# A minibinder interface on a Sphingobacterium RNA polymerase alpha C-terminal domain-containing protein

The binder covers a largely hydrophobic surface of helices, short strands and a C-terminal tail on its target, an RNA polymerase alpha subunit C-terminal domain-containing protein from Sphingobacterium. The 94-residue minibinder engages it mainly through helices 1 and 3.

Target sequence: MKEFEIDIYLEGVKTRINLRKMDYTSLRNLSLKLQRLLGDNRYIHELVLESDLFYFRQELSGKTVSALHKNGIITVADLMACSYGDLAAIGGLGNKSLSEISGFVKELGKWPIEF

Starting binder: SSFPDSYKVVRKIIREELKALIYIAELMIEHLKKHVEENKDDKDFYEKAKKLIEEAIKELKKAKKLFKNNASKNKVRNQLLIVLNILLEIEELQ

Folding the sequences together gives this model.
Amino acid sequence: MKEFEIDIYLEGVKTRINLRKMDYTSLRNLSLKLQRLLGDNRYIHELVLESDLFYFRQELSGKTVSALHKNGIITVADLMACSYGDLAAIGGLGNKSLSEISGFVKELGKWPIEF
Amino acid sequence: SSFPDSYKVVRKIIREELKALIYIAELMIEHLKKHVEENKDDKDFYEKAKKLIEEAIKELKKAKKLFKNNASKNKVRNQLLIVLNILLEIEELQ
Repeated sequence: MKEFEIDIYLEGVKTRINLRKMDYTSLRNLSLKLQRLLGDNRYIHELVLESDLFYFRQELSGKTVSALHKNGIITVADLMACSYGDLAAIGGLGNKSLSEISGFVKELGKWPIEF
Repeated sequence: SSFPDSYKVVRKIIREELKALIYIAELMIEHLKKHVEENKDDKDFYEKAKKLIEEAIKELKKAKKLFKNNASKNKVRNQLLIVLNILLEIEELQ
């Protein structure tokens, strides 16, 4: 990655920006925006919530993630919106998968984590 | 680290955004230095602005050190906010 090129995330979309091509007013406004976002615990929490369950394969087996994906449960936020009953009704989620999900949700409830 | 490895994605996003703030500060200083030199005939502005630019550079070095040493998000961000406020003060001199 070239110097002064950076990846920023807006609504779950990664955008590569060349900061050297920005005028002064645009640089200042982006700095203010990033300062507000990085100082906002809700933004940091939203980054976790918007994350694809794929990135949590250390906590959730590939079988569990695949079953969730097949049922439209893609992100951490999608999973957090499900009741236990909703999850128990999904084909491919046996008791082992439901135990994995329960442990994962419990671990997420230990916010905030120091970044 | 006590963090699960899965939070590496969030940590990477945060670190890239902190790096962006550092780059933006460097570029803003670059622009402001040029503007200050173009206005050196206004001696009051010139002297005040040069002093503030020197302060901003000093505080930015502290932020870069914190970032390189993997200080917490809030520690790096707060130092970069000090830098930004100095740069905004230069803008207010006009």

All structures and binding effects here are computed, not measured. Mutations always refer to the binder. Each variant is built on and compared with the current lead, initially the starting binder, and its mutations carry forward only if it takes the lead.

## The target's N-terminal segment and central helix

The first variant combines F3→V and Y23→W, whose original residues touch target E114 and target E3, F4, I6 and L19, respectively. It should bind about as avidly as the current lead. Valine moves to target F115, while tryptophan keeps tyrosine's partners, suggesting room for a larger ring.

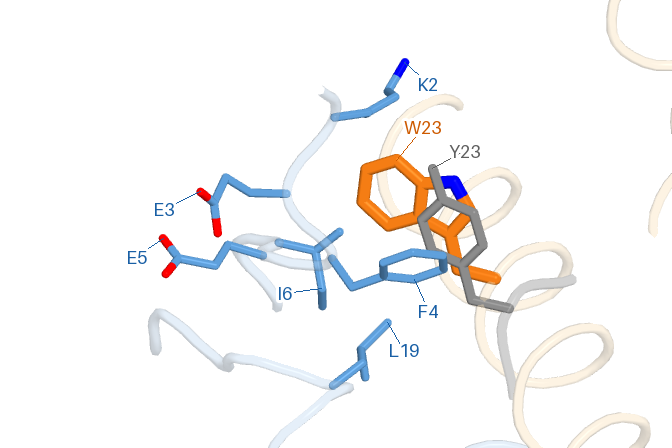
Y23→W near target F4, I6 and L19, with the old side chain gray, the new orange and target residues blue. Throughout, dashed lines are the polar contacts of just the one model drawn; the description keeps to bonds found in a majority of the models.

L21→M, E26→Q and L81→F come next. Binder L21 touches target S31, L34 and Q35; binder E26 grazes target F4, and binder L81 meets target Q35. The model suggests little change in binding. Methionine loses target S31, but the replacements otherwise cover similar ground.

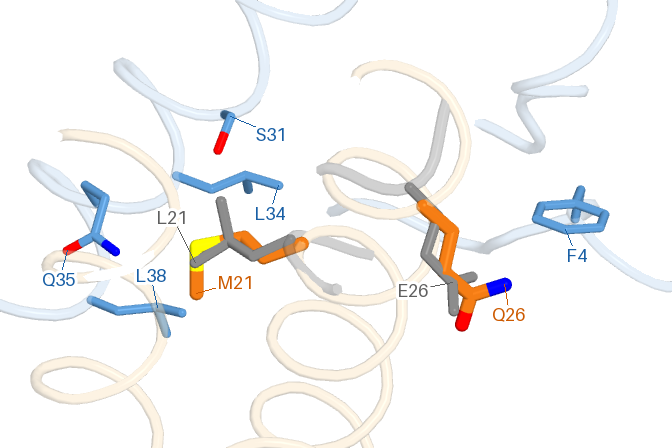
L21→M and E26→Q near target F4, S31, L34 and Q35.

L18→I and L84→V alter leucines lying against target L38 and target S31 and L32, respectively. If they are adopted, the target is expected to be held about equally tightly. Isoleucine keeps its contact and valine scarcely reaches its partners, so close packing at binder position 84 seems dispensable.

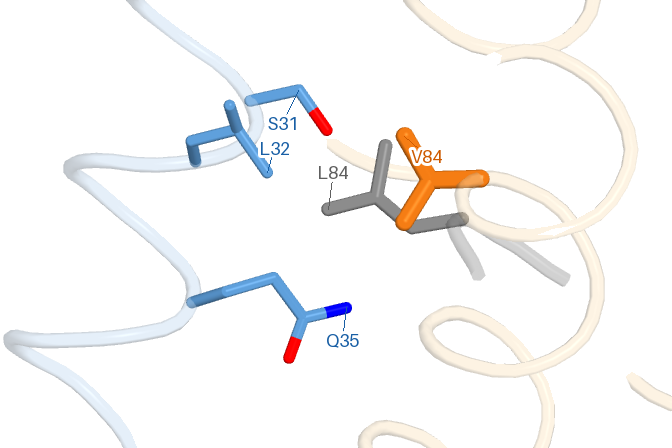
L84→V near target S31, L32 and Q35.

A20→G and Y23→R change residues around target I6, while R77→G removes an arginine that hydrogen-bonds to target Q35 and rests against target L38 and G39. Modeled in complex, this variant appears a far weaker binder. The pose differs, binder R23 finds no stable partner, and both glycines make only glancing contact. Lost hydrogen bonds and more flexible helices may both contribute.

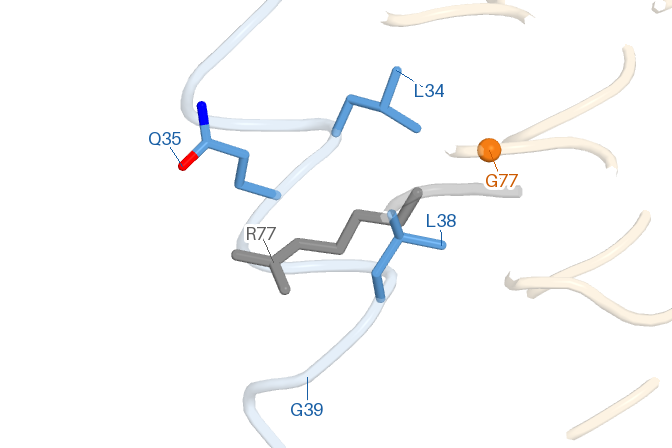
R77→G near target L34, Q35, L38 and G39.

## Along binder helix 1

V9→Q changes a contact with target Y55, and E16→D shortens an acid that touches target I6 near the like-charged target D7. The predicted outcome is a gain, and this variant becomes the current lead. Both residues keep their packing partners, and binder F3, R11 and A20 gain contacts. Reduced repulsion from target D7 is plausible, though neither mutation is tested alone.

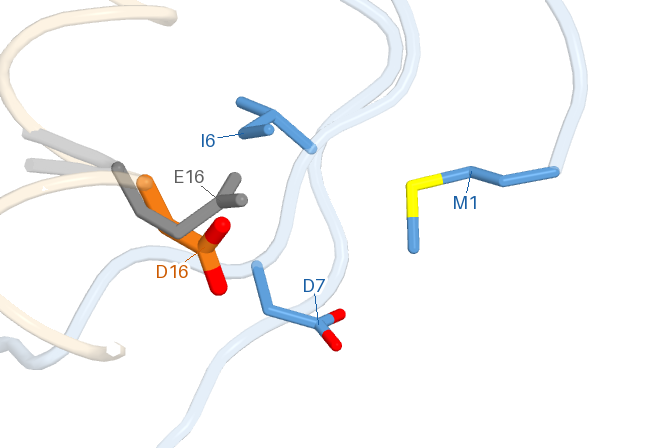
E16→D near target M1, I6 and D7.

Y7→P, K8→R and I13→V follow. Binder Y7 nestles among target V48, F56, I113 and F115, binder K8 has no lasting partner, and binder I13 touches target Y9 and L47. After these changes, the target is predicted to be bound about as well as before. Valine keeps its partners, but neither proline nor arginine engages. The contacts do not explain why losing the ring is tolerated.

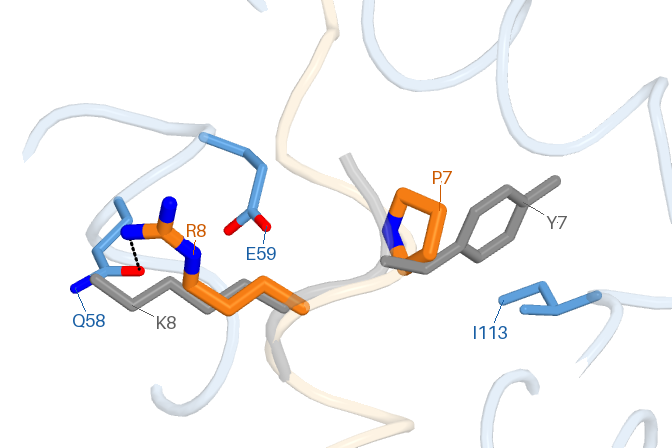
Y7→P and K8→R near target Q58, E59 and I113, with the old binder overlaid on the new pose.

E17→M, L18→A and E91→I come together. Binder E17 hydrogen-bonds to target Y9 and Y43, binder L18 touches target L38, and binder E91 bonds to target Y24 and R28. The variant should bind about as avidly as the current lead. Methionine lies against target L34, L37 and L38, alanine grazes target L38, and isoleucine retains target Y24. Hydrophobic packing may offset the lost polar bonds.

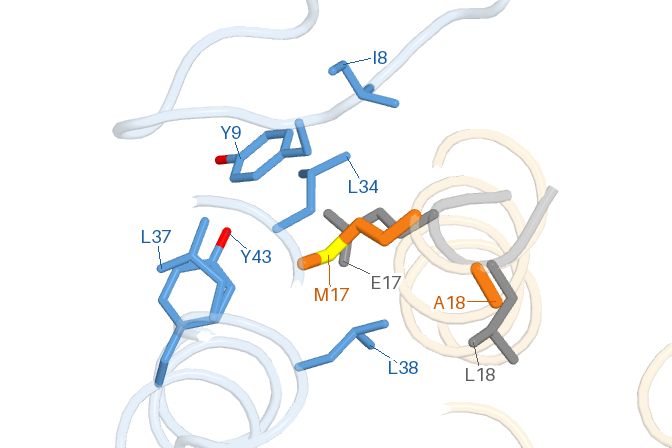
E17→M and L18→A near target Y9, L34, L37, L38 and Y43.

D16→G and A20→G strip side chains that touch target I6, while Y23→D removes a ring from target F4 and L19. The modeled complex suggests essentially unchanged binding. The glycines make little or no contact and aspartate keeps only target F4, implying that this edge is forgiving of smaller residues.

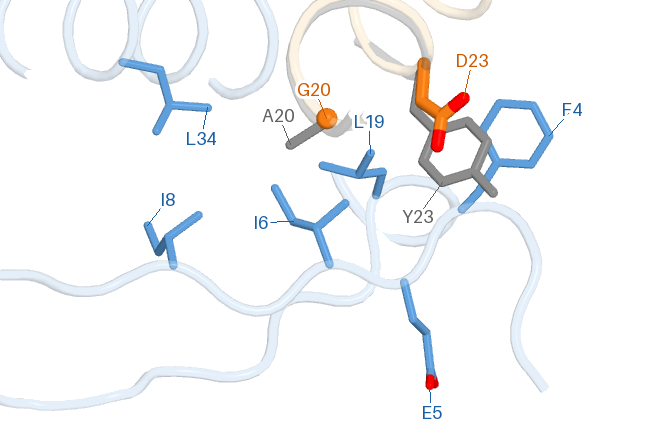
Y23→D and A20→G near target F4, I6 and L19.

K8→R and F67→Y alter residues without stable target contacts, while E17→L replaces the glutamate bonded to target Y9 and Y43. With these adopted, the target is expected to be held more tightly, and the variant becomes the current lead. Leucine settles against target I8 and L38 while the other two remain unengaged. Sparing a charge from burial may help, but the mutation is not isolated, and the earlier methionine variant shows no gain.

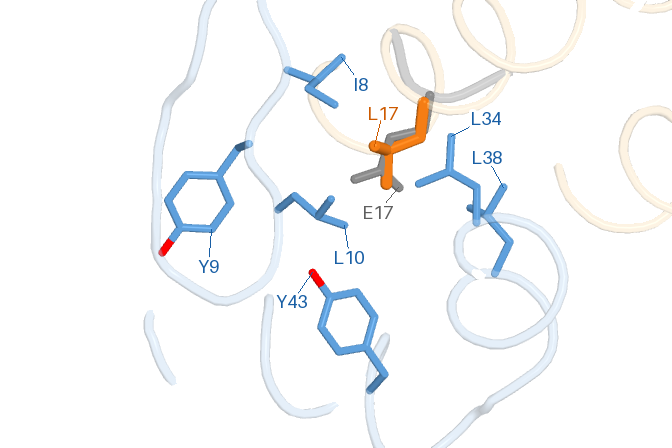
E17→L near target I8, Y9, L38 and Y43.

## The patch around the target's tail

S6→K removes a serine that touches target F56 and hydrogen-bonds to target E59, and Y7→P takes the ring from the adjoining hydrophobic patch. In the model, this variant looks like a weaker binder. Lysine meets target F115, and proline keeps only target F56 and F115. Since proline is tolerated in an earlier background, the lost hydrogen bond may matter.

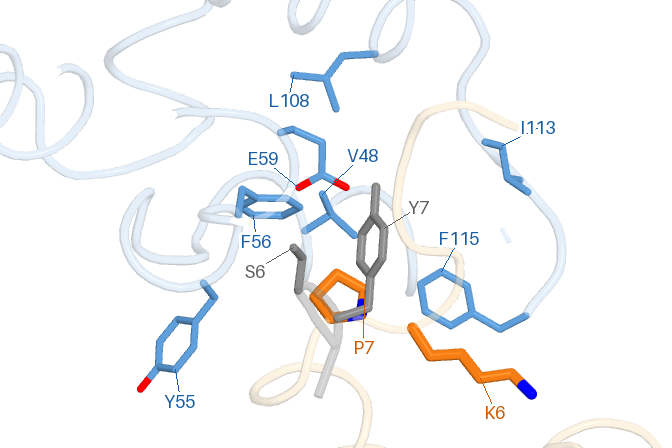
Y7→P and S6→K near target V48, F56, E59 and F115.

Y7→L, R11→F and K73→Y all change neighbors of target F115; the lysine also hydrogen-bonds to the backbone of target L38. The computed outcome is a loss. All three still touch target F115, but that bond disappears, as does binder position 7's contact with target I113. Either could contribute.

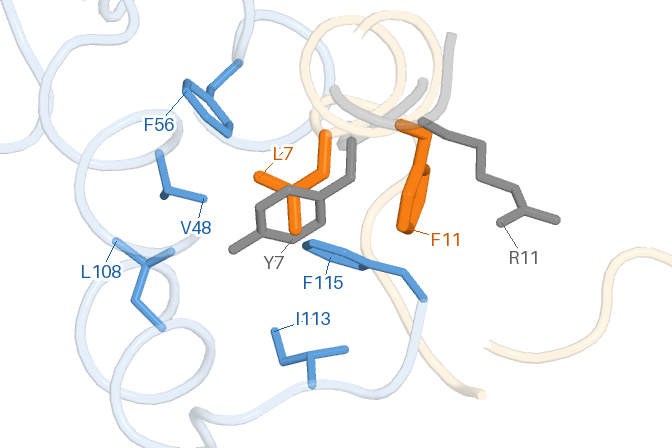
Y7→L and R11→F near target V48, F56, I113 and F115.

Y7→P, I13→V and Y23→D shrink residues whose partners include target F115, L47 and F4, respectively. Following these mutations, the target is predicted to be bound less well. The pose shifts, taking proline to target E107 and L108 and separating binder S6 from target E59. Each mutation appears earlier in a neutral variant, so the combination or the newer background may be responsible.

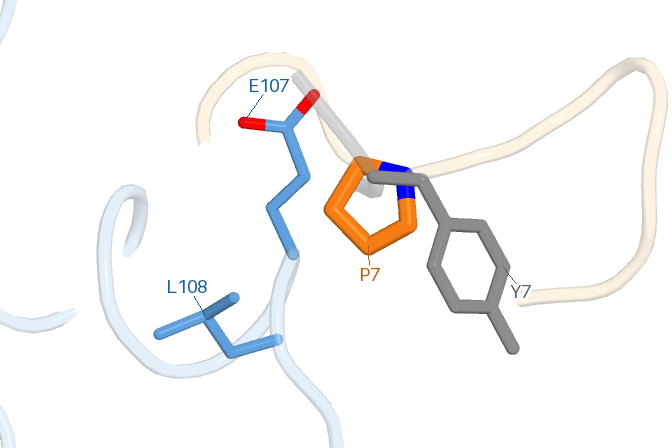
Y7→P near target E107 and L108, with the old binder overlaid on the new pose.

## The target's helical face

K19→M changes a contact with target I6, and R77→T replaces the arginine bonded to target Q35. This binder should bind far less avidly than the current lead. Methionine has no stable partner, and threonine touches target L38 but bonds to target Q35 only through its own backbone. As in the glycine variant, the arginine's reach and hydrogen bonds are probably missed.

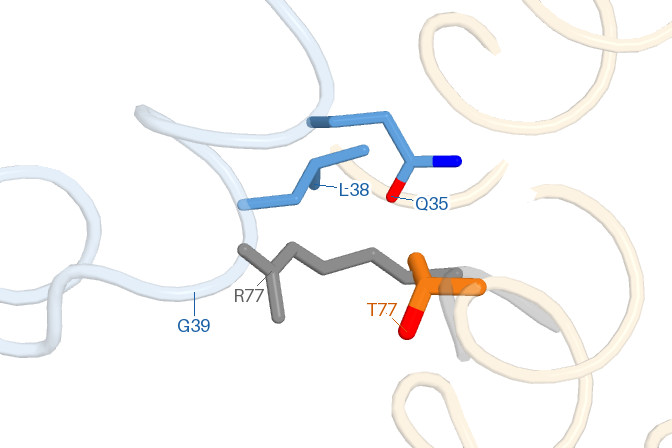
R77→T near target Q35, L38 and G39.

Q9→M, I14→V and A20→V alter contacts with target Y55, target I44 and F115, and target I6, respectively. The model suggests much looser binding. In a shifted pose, methionine reaches target F56, F104, E107 and L108, while binder V14 loses target F115 and binder S6 loses its partners. The new packing apparently cannot replace the original fit.

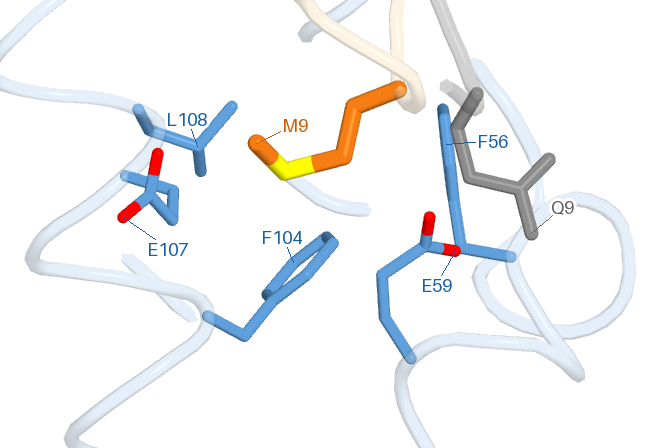
Q9→M near target F56, F104, E107 and L108, with the old binder overlaid on the new pose.

I13→V trims a residue on target Y9 and L47, and I24→V trims one among target L19, L27, L30 and S31. If both are adopted, the predicted hold is about equally tight. The valines retain all these partners, probably because they preserve the branched, nonpolar shape.

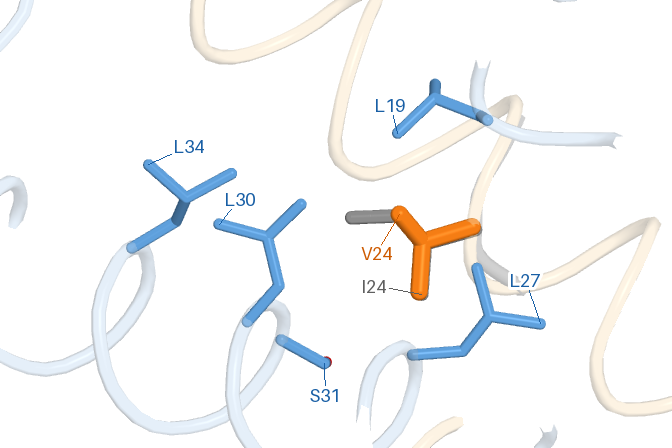
I24→V near target L19, L27, L30 and S31.

## The binder's loops and helix 1

S2→G, F3→I and L81→F are next. Binder S2 grazes target E59, binder F3 touches target E59, F104 and E107, and binder L81 meets target Q35. As modeled, the variant seems a weaker binder. Glycine disengages, isoleucine moves to target F115, and phenylalanine keeps target Q35. Losing binder F3's packing may matter, although valine is tolerated there in the starting binder, where the ring sits differently.

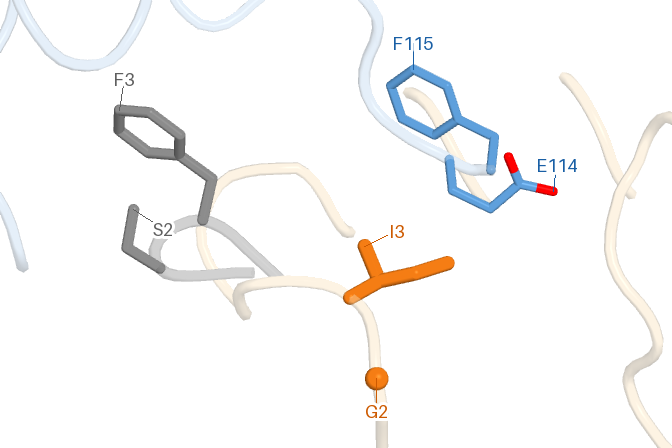
F3→I and S2→G near target E114 and F115, with the old binder overlaid on the new pose.

A20→V, S72→N and L80→F enlarge residues that respectively touch target I6, hydrogen-bond to target E114 and graze target Q35. The predicted result is a loss. Valine keeps its partner, asparagine disengages, and phenylalanine meets target S31 as the pose shifts. Added bulk may displace the binder, which also loses its S6 bond to target E59.

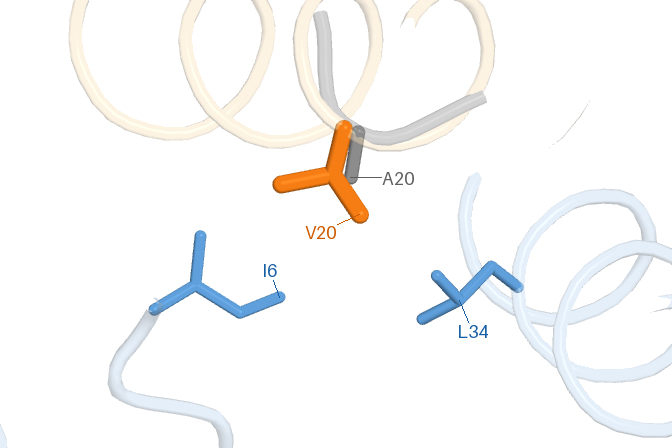
A20→V near target I6 and L34, with the old binder overlaid on the new pose.

L17→P replaces the leucine on target I8 and L38, and M28→L changes a neighbor of target Y24, L27 and R28. Afterward, the target is expected to be bound far worse. Binder L28 keeps those partners, but proline loses target I8 and the pose shifts. Proline, lacking a backbone hydrogen-bond donor, probably distorts the middle of helix 1.

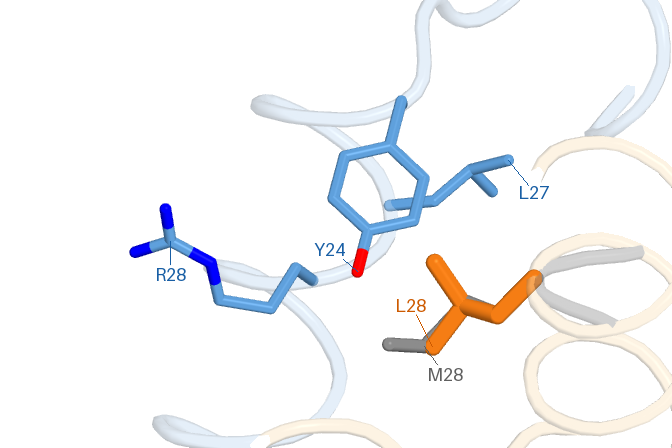
M28→L near target Y24, L27 and R28, with the old binder overlaid on the new pose.

D16→E lengthens an acid that skims target I6, D7 and I8, and E26→K reverses a charge beside target F4. This variant should bind less avidly than the current lead. Lysine gains a salt bridge to target E3, and glutamate hydrogen-bonds to the backbone of target D7. However, it again approaches that residue's negative charge, which may outweigh both additions.

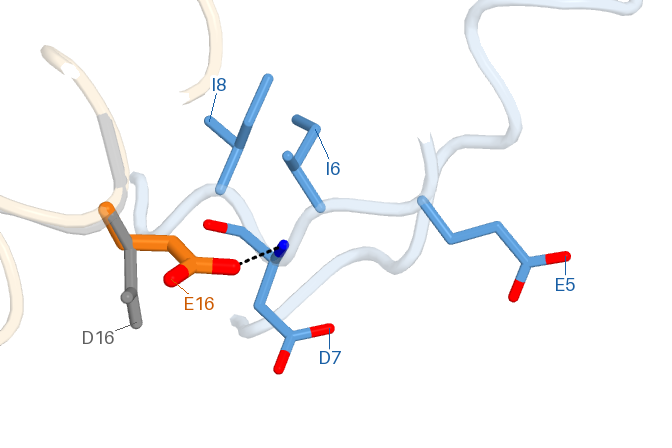
D16→E near target I6, D7 and I8.

## The interface as a whole

The best design carries K8→R, V9→Q, E16→D, E17→L and F67→Y. It is predicted to bind better than the starting binder, with a confidently modeled interface.

Final binder: SSFPDSYRQVRKIIRDLLKALIYIAELMIEHLKKHVEENKDDKDFYEKAKKLIEEAIKELKKAKKLYKNNASKNKVRNQLLIVLNILLEIEELQ

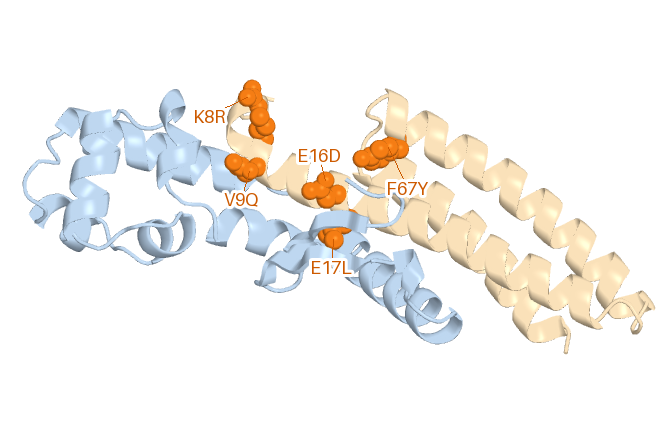
The final complex, with the target pale blue, the binder pale orange and side chains that differ from the start as orange spheres.

The predictions favor a hydrophobic stripe along binder helix 1, including V10, I14, L17, L21 and I24, held in register by polar contacts. Binder R77, bonded to target Q35, has the strongest support. Binder S6, S72 and K73, bonded to target E59, E114 and the L38 backbone, also appear worth keeping. Because the mutations come in groups, these assignments remain inferences.

On the binder, the models favor leucine at position 17, a short side chain at 16 and a small one at 20. Aromatic rings are the safer choice at 3 and 7, while 13, 24 and 84 accept valine. The predictions argue against proline in the middle of helix 1, shortening binder R77, placing glutamate near target D7, and adding bulk that moves the binder out of its pose.